# Substitutions in a minibinder against a Rhizorhabdus DUF1488 protein

A methionine, with its long, flexible, nonpolar side chain, projects from a helix of the target, a DUF1488 family protein from Rhizorhabdus (the sequence may be one domain of it). The starting design is a 94-residue minibinder modelled against this helix and the adjoining loop. All structures and outcomes here reflect a prediction model's view of the interface, and none is a laboratory measurement.

Target: MNHRPAGGIEIFPATAGWATDEDGIRVQGRSAEGPFTVLITRAGLAALVGRDRCELSASMAWTLFERFSAKIAALIEREHAARPASSIRIDYADVERVG

Starting binder: SLYERLERIIEESEDAKELLERLKELSSKLDESGLEEALDKLEEDEEIIEQLLASLRSETGEDFIEDFEEAAKRSPEAAGQLLHEYISLFLIPQ

Computed backbone of the complex, before any changes:
Amino acid sequence: MNHRPAGGIEIFPATAGWATDEDGIRVQGRSAEGPFTVLITRAGLAALVGRDRCELSASMAWTLFERFSAKIAALIEREHAARPASSIRIDYADVERVG
Amino acid sequence: SLYERLERIIEESEDAKELLERLKELSSKLDESGLEEALDKLEEDEEIIEQLLASLRSETGEDFIEDFEEAAKRSPEAAGQLLHEYISLFLIPQ
Repeated sequence: MNHRPAGGIEIFPATAGWATDEDGIRVQGRSAEGPFTVLITRAGLAALVGRDRCELSASMAWTLFERFSAKIAALIEREHAARPASSIRIDYADVERVG
Repeated sequence: SLYERLERIIEESEDAKELLERLKELSSKLDESGLEEALDKLEEDEEIIEQLLASLRSETGEDFIEDFEEAAKRSPEAAGQLLHEYISLFLIPQ
């Protein structure tokens, strides 16, 4: 069994937790270059579903994170490829840039 | 009372059809424009309504229900707005 796609990333949803100081969800991932951490802000999650940055509560952010896992994984992979780092922050503008 | 109504709807609904019918009845008491239209859109996809019910019964759904209780203390309109926003997440294509 392939544990990791070639050239891709793996996200570990069970590691996801709320980052109060950053107002978003922090989750662990792994790439060919090693482990990394992603913070997706509440505003970034709002942008993913086309809402204004102020319209998503924490409970709704969690519901969104769980419901749109494939879109979120694709977003993280895109941002990791564009800005490789051990710690990645995805905010409203980063999501809106893609449209 | 609005909070108690929502809680009973979530606990007692046996399927997607019953959930939708009871949410439509609740929406008439919430004074929020657009909520009825959102519920009508949900009616088109039974699988999405089943997902909504499962979500409302989950841990994240419990957090939402607490937020709904606090909003209902302020006004039916505030509670309705919050419910409309939650339901709208299920109208977005996955």

At the start, the target's Met60 is surrounded by the binder's Phe64 on helix 5 and Leu82, Glu85, Tyr86 and Leu89 on helix 6. The binder's C-terminal tail reaches the target's Val49, Arg67 and Phe68. Each mutant is made from the parent, the best design so far, and compared with it.

## 1. D67L

D67L is predicted to bind far worse, with no reliable bound arrangement. In the parent, Asp67 on binder helix 5 hydrogen-bonds to the target's Ser59. Leucine has no polar side-chain atoms to offer, which suggests that this serine needs a hydrogen-bonding partner.

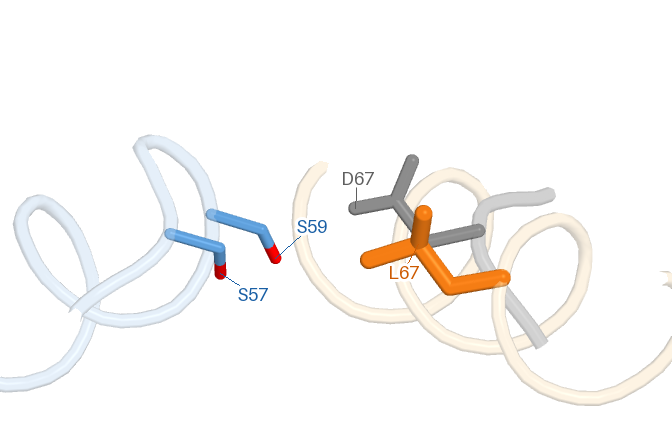
D67L beside the target's Ser57 and Ser59, with the old side chain in gray, the new one in orange and target residues in blue. Here and below, any dashes link polar atoms that lie close in one sampled model; a bond that most other predictions lack is treated as absent in the text.

## 2. P93R

With P93R, predicted affinity decreases sharply and the binder's placement becomes uncertain. Pro93, in the binder's tail, makes a backbone hydrogen bond to the target's Lys71. Arginine may loosen a tail that proline keeps stiff, and it brings positive charge toward a lysine.

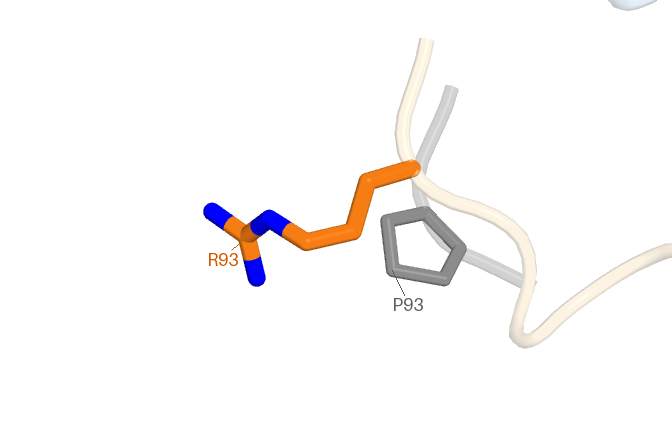
P93R, with no target residue near enough to be drawn.

## 3. Y86H

Y86H leaves the modelled interface about as good as before. Tyr86 on binder helix 6 lies against the target's Met60 and Thr63, while the smaller histidine reaches only Thr63. The binder also loses Leu82's contact with Met60 and backbone hydrogen bonds to the target's Arg51 and Lys71, but its Thr60 gains Thr63. The tyrosine appears dispensable, though the parent keeps it.

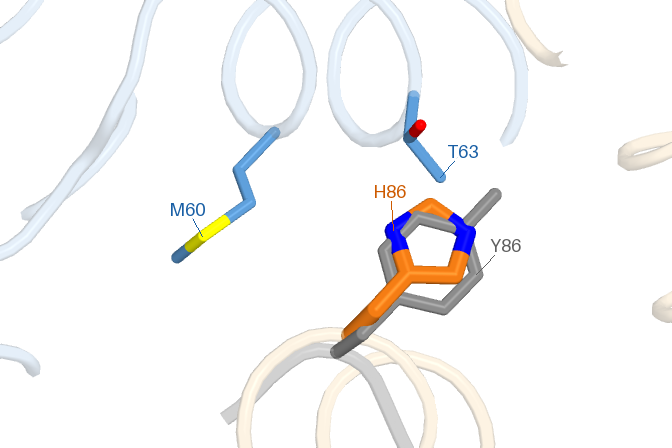
Y86H with the target's Met60 and Thr63.

## 4. D63Q+L89R

The modelled interface deteriorates severely with D63Q+L89R, and no dependable complex forms. Asp63 on binder helix 5 only grazes the target's Ser59, whereas Leu89 on helix 6 rests on the target's Met60 and Thr63. Burying a charge at 89 is the likelier problem, but this mutant cannot separate the two substitutions.

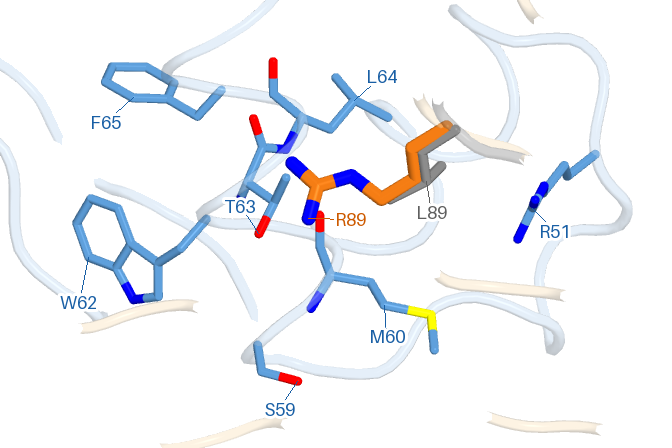
L89R laid onto the parent's pose, among target residues including Arg51, Met60, Thr63 and Leu64.

## 5. Q51Y

Predicted affinity falls steeply for Q51Y, which has no well-defined position on the target. Gln51 on binder helix 4 hydrogen-bonds to the target's Arg67. A bulky, rigid ring probably cannot present an acceptor where the slim glutamine does.

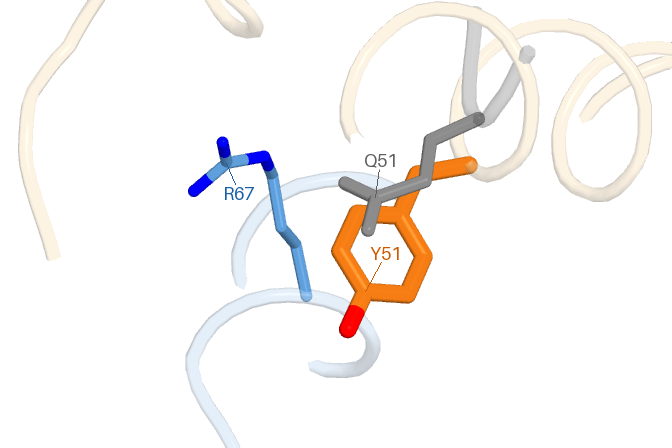
Q51Y with the target's Arg67.

## 6. F64L+Y86F

F64L+Y86F is predicted to bind about as well as the parent, and is not adopted. On binder helix 5, Phe64 covers the target's Met60, while the shorter leucine just brushes the target's Ser59. The binder's Phe86 keeps the tyrosine's contacts with Met60 and Thr63 without a hydroxyl. New contacts from the binder's Thr60 to Ser59, and from its Ile92 backbone to the target's Arg67, may offset the lost packing.

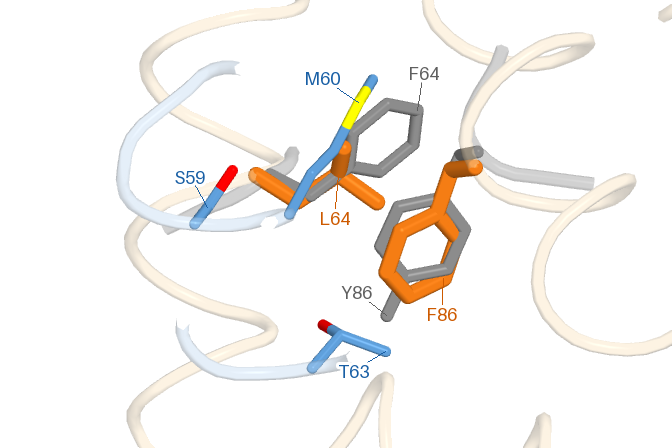
F64L+Y86F with the target's Ser59, Met60 and Thr63.

## 7. F64H

F64H is predicted to bind much worse, and the model cannot settle on a complex. Histidine replaces the binder's phenyl ring against the target's Met60 with a polar one. Since leucine is tolerated here alongside Y86F, nonpolar character seems to matter more than aromaticity.

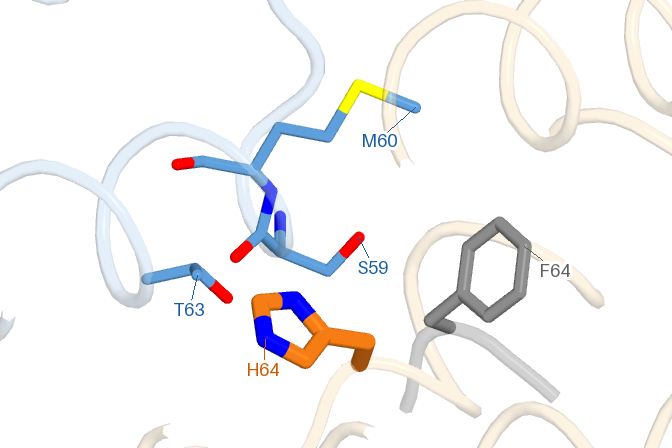
F64H laid onto the parent's pose, beside the target's Ser59, Met60 and Thr63.

## 8. R22K

Predicted affinity holds level with R22K. Neither arginine nor lysine at this site on binder helix 2 makes lasting contact with the target, and the charge is conserved. The parent stays as it is.

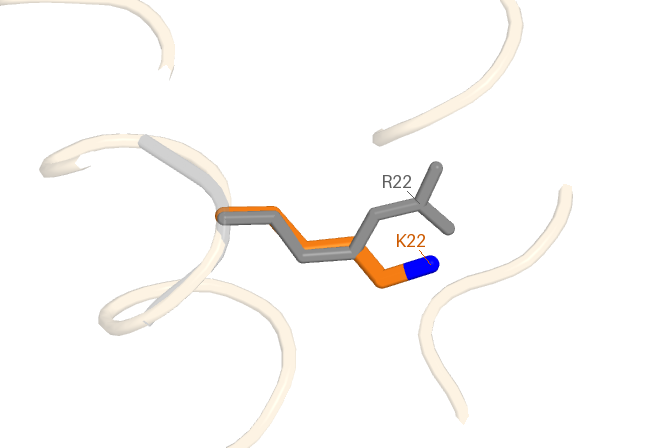
R22K, with no target residue close enough to be shown.

## 9. E85I+L89I

With E85I+L89I, predicted affinity decreases and the binder shifts on the target. On binder helix 6, Glu85 touches the target's Met60 and makes a backbone hydrogen bond to its Arg51; Ile85 instead spreads over Val49, Arg51, Cys54, Leu56 and Met60. Binder residue 89 moves from the target's Met60 and Thr63 to its Leu64 and Arg67.

The binder's Glu32 and Arg74 gain salt bridges with the target's Arg51 and Glu55, and its Asp67 trades Ser59 for Ser57. However, the binder's Gln51 loses Arg67 and its Thr60 loses Trp62. The new contacts apparently do not repay the disruption, and neither substitution can be blamed alone.

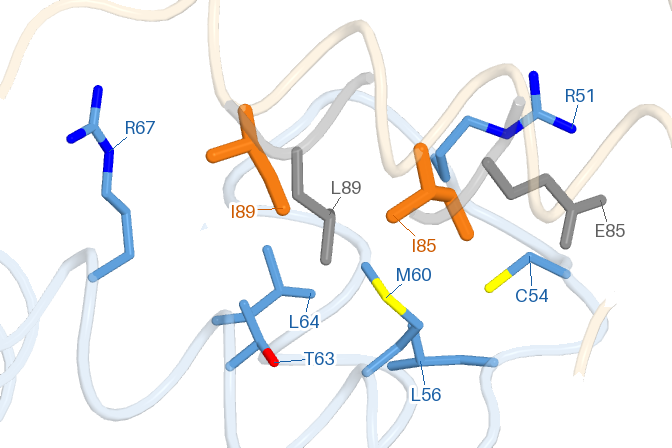
E85I+L89I among target residues including Arg51, Leu56, Met60, Leu64 and Arg67.

## 10. Y86I+I92Y

Y86I+I92Y makes no clear difference to predicted affinity and is set aside. The binder's Ile86 keeps the target's Met60 but gives up Thr63. In the tail, Tyr92 covers the target's Val49 and Phe68, as isoleucine does. The binder's Thr60 gains Thr63 and its Leu89 gains Phe68, while Leu82 loses Met60, so the packing seems merely redistributed.

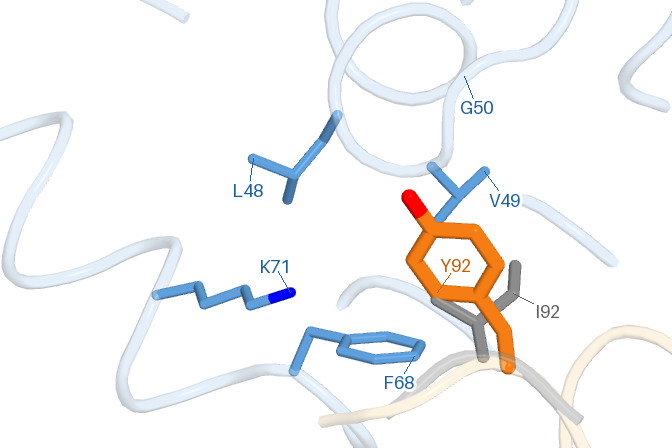
I92Y with the target's Leu48, Val49, Gly50, Phe68 and Lys71.

## 11. L89Q

L89Q is predicted to bind far worse, without a trustworthy docking position. Glutamine is close to leucine in size, but puts a polar amide where the binder meets the target's Met60 and Thr63. This single substitution suggests that position 89 needs a largely hydrophobic side chain.

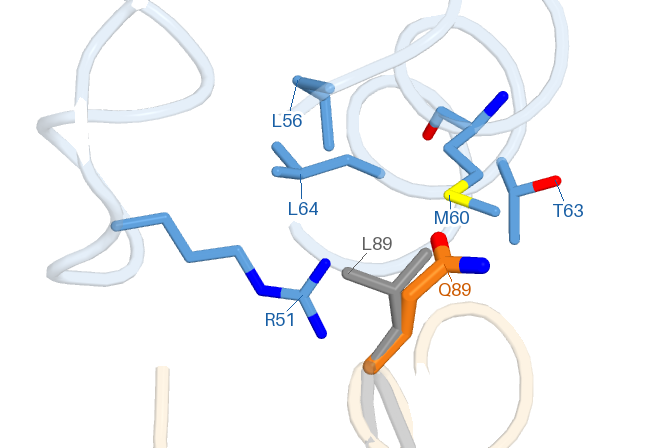
L89Q laid onto the parent's pose, with the target's Arg51, Leu56, Met60, Thr63 and Leu64.

## 12. I92L

The modelled interface deteriorates with I92L. Leucine in the binder's tail touches the same target residues as isoleucine, Val49 and Phe68, so the contacts do not explain the decline. Isoleucine's branch near the backbone may help shape the tail.

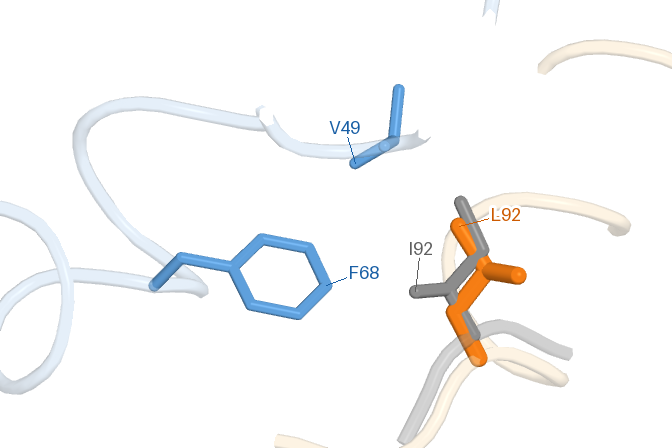
I92L with the target's Val49 and Phe68.

## 13. L89Y

L89Y is predicted to bind better and becomes the parent. Where the binder's leucine meets the target's Met60 and Thr63, tyrosine spans Val49, Arg51, Met60 and Leu64. It also hydrogen-bonds to Arg51 and, through its backbone, to the target's Arg67. The ring plausibly fills more of a hydrophobic hollow while its hydroxyl suits the polar rim.

Nearby, the binder's Glu85 exchanges its backbone bond to Arg51 for a salt bridge. The binder's Thr60 gains Thr63, while its Phe90 loses Thr63 and its Leu82 loses Met60.

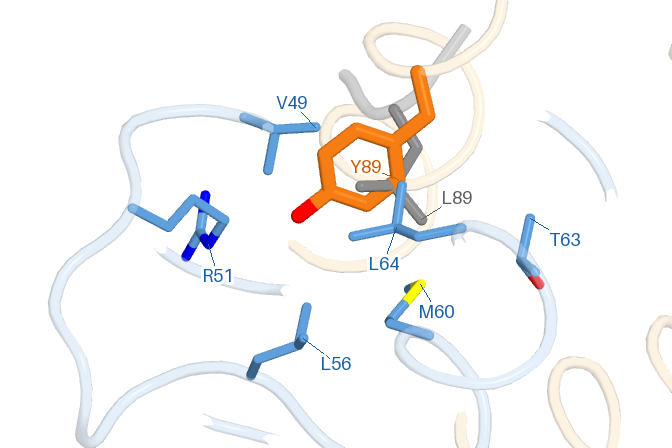
L89Y with the target's Val49, Arg51, Leu56, Met60, Thr63 and Leu64.

## 14. T60I

Predicted affinity decreases with T60I. In this parent, Thr60 on binder helix 5 sits against the target's Trp62 and Thr63 and hydrogen-bonds to its Glu66. Isoleucine touches all three but cannot make that bond, probably leaving the carboxylate facing an unsuitable nonpolar surface.

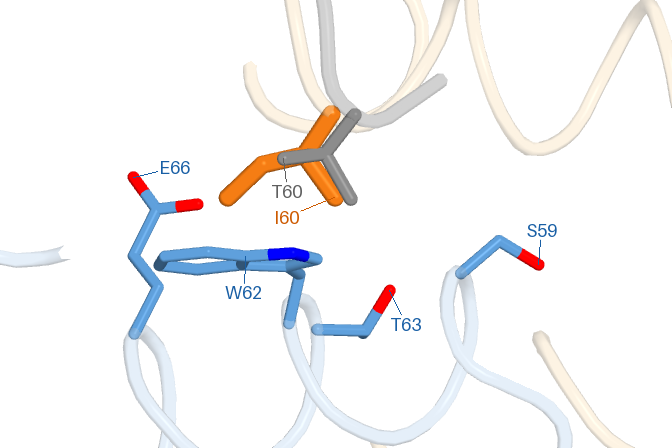
T60I with the target's Ser59, Trp62, Thr63 and Glu66.

## 15. I92Y

On its own, I92Y is predicted to bind much worse, with no convincing complex. It replaces the binder isoleucine lying on the target's Val49 and Phe68, a change tolerated in mutant 10, which has Ile86 and Leu89. Tyr89 now also reaches Val49, so two large rings may compete for room, although the absence of Y86I could matter too.

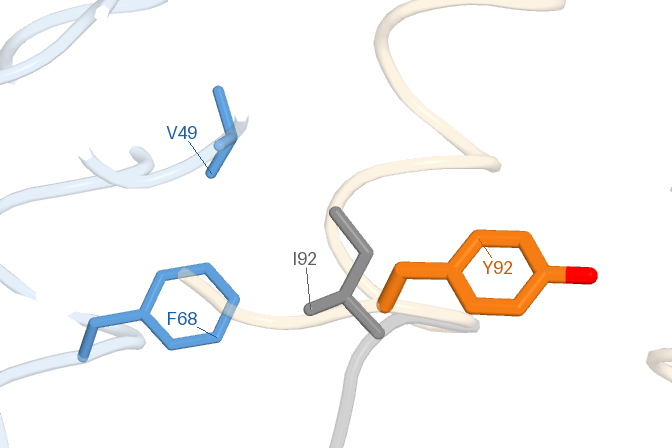
I92Y laid onto the parent's pose, beside the target's Val49 and Phe68.

## 16. Y89A

Y89A causes a large decrease in predicted affinity, and the binder no longer docks reliably. A methyl group cannot replace the binder tyrosine's reach across the target's Val49, Arg51, Met60 and Leu64. The hollow is presumably left empty, so position 89 appears to need bulk as well as hydrophobicity.

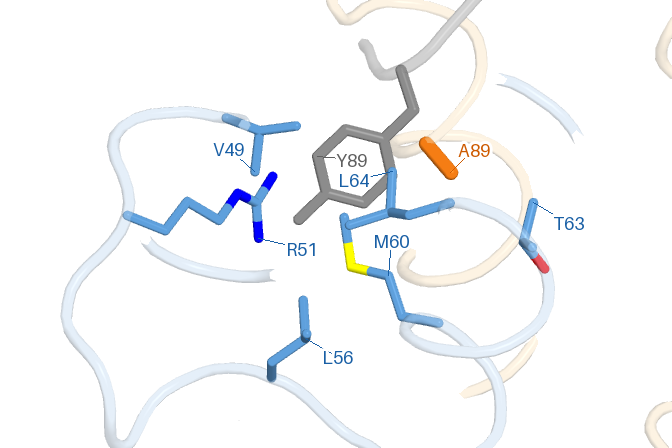
Y89A with the target's Val49, Arg51, Leu56, Met60, Thr63 and Leu64.

## 17. D63M+D67E

The modelled interface improves with D63M+D67E, and both helix 5 substitutions join Tyr89 in the new parent. The binder's Asp63 hardly reaches the target's Ser59, but Met63 lies across Ala58, Ser59 and Trp62. The binder's Glu67 keeps aspartate's hydrogen bond to Ser59 and adds bonds to Ser57 and the Ser59 backbone. The longer side chains seem to close a gap at the start of the target helix, though their separate contributions are unknown.

Elsewhere, the binder's Thr60 gains Ser59, and its Tyr89 and Phe90 gain the target's Thr63. The binder loses Tyr89's hydrogen bond to Arg51 and the backbone bonds from Phe90 to Arg67 and Pro93 to Lys71.

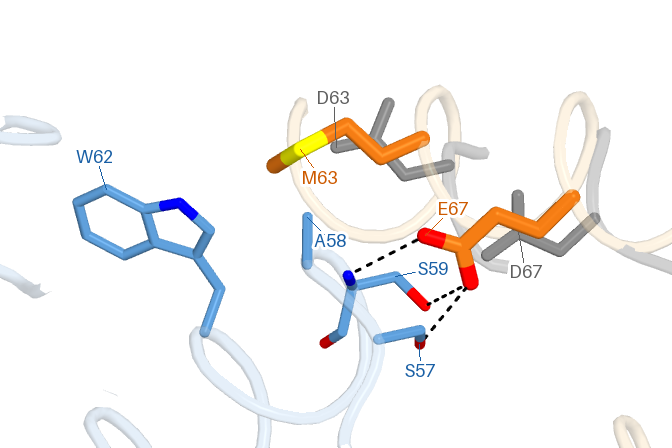
D63M+D67E with the target's Ser57, Ala58, Ser59 and Trp62.

## 18. Q51E+Y89L

Predicted affinity is essentially unchanged by Q51E+Y89L, so the parent stands. The binder's Glu51 turns a hydrogen bond with the target's Arg67 into a salt bridge. Its Leu89 gives up the target's Val49 but retains Met60, Thr63, Leu64 and the backbone bond to Arg67.

The binder's Tyr86 gains contact with Ser59 and a hydrogen bond to Thr63, its Ile92 backbone bonds to Arg67, and its Phe64 loses Met60. Either the salt bridge offsets the smaller side chain, or leucine suffices in this background.

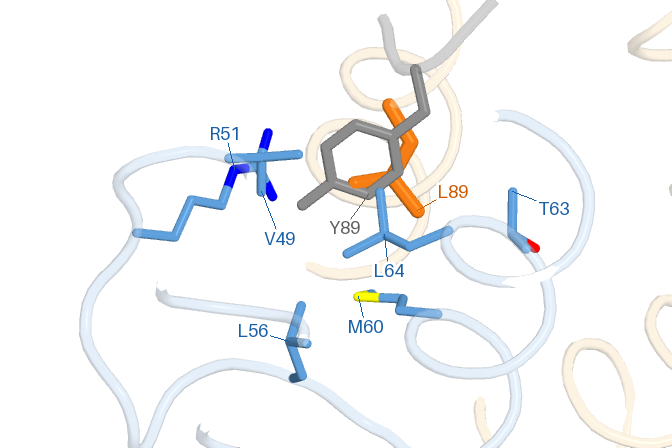
Y89L with the target's Val49, Arg51, Leu56, Met60, Thr63 and Leu64.

## 19. Q51E

Q51E alone is predicted to bind much like the parent and is not kept. The binder's Glu51 again forms a salt bridge with the target's Arg67, and its Tyr89 regains a hydrogen bond to the target's Arg51. The charged pair may gain little because both partners must shed water. This suggests that Y89L is itself roughly neutral once Met63 and Glu67 are present.

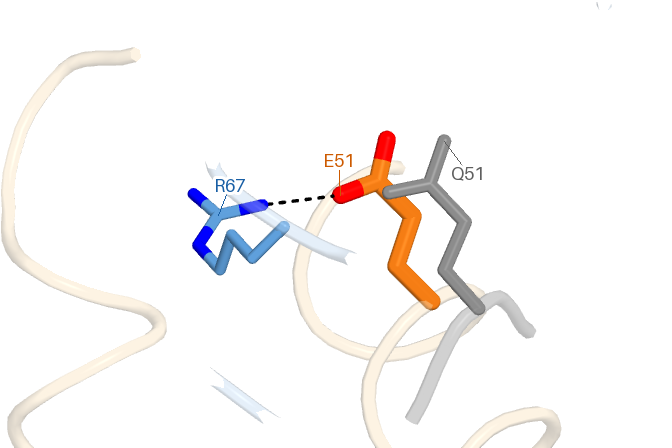
Q51E with the target's Arg67.

## The resulting design

The best design overall is mutant 17, which carries D63M+D67E+L89Y. Its modelled interface is confident, and it is predicted to bind far better than the starting design.

Final binder: SLYERLERIIEESEDAKELLERLKELSSKLDESGLEEALDKLEEDEEIIEQLLASLRSETGEMFIEEFEEAAKRSPEAAGQLLHEYISYFLIPQ

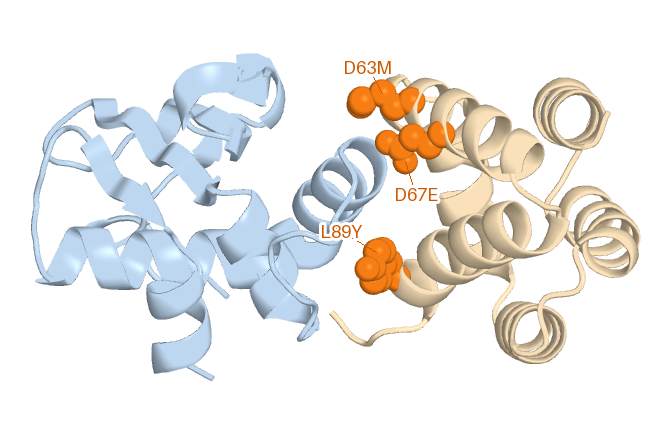
The whole final complex, with the target in pale blue, the binder in pale orange and the side chains that differ from the start as orange spheres.

## What this target wants from a binder

The predictions favor hydrophobic cover around the target's Met60, Val49 and Leu64. Binder position 89 is central: tyrosine does better than leucine at first, although leucine appears adequate once helix 5 carries Met63 and Glu67. Binder position 64 favors a nonpolar side chain, while 86 is more permissive. In the tail, the predictions favor Pro93, and Ile92 against the target's Val49 and Phe68.

Around this core, they favor matched polar partners. The binder's Glu67 serves the target's Ser57 and Ser59, together with Met63 lying on Trp62. The binder's Thr60 bonds to Glu66, its Glu85 pairs with Arg51, and either glutamine or glutamate at binder position 51 suits Arg67.

The predictions disfavor tiny or strongly polar side chains at binder position 89, histidine at 64, tyrosine at 51 and arginine at 93. They also argue against nonpolar replacements for the hydrogen-bonding groups at 60 and 67, and against leucine at 92, or tyrosine there when Tyr89 is present.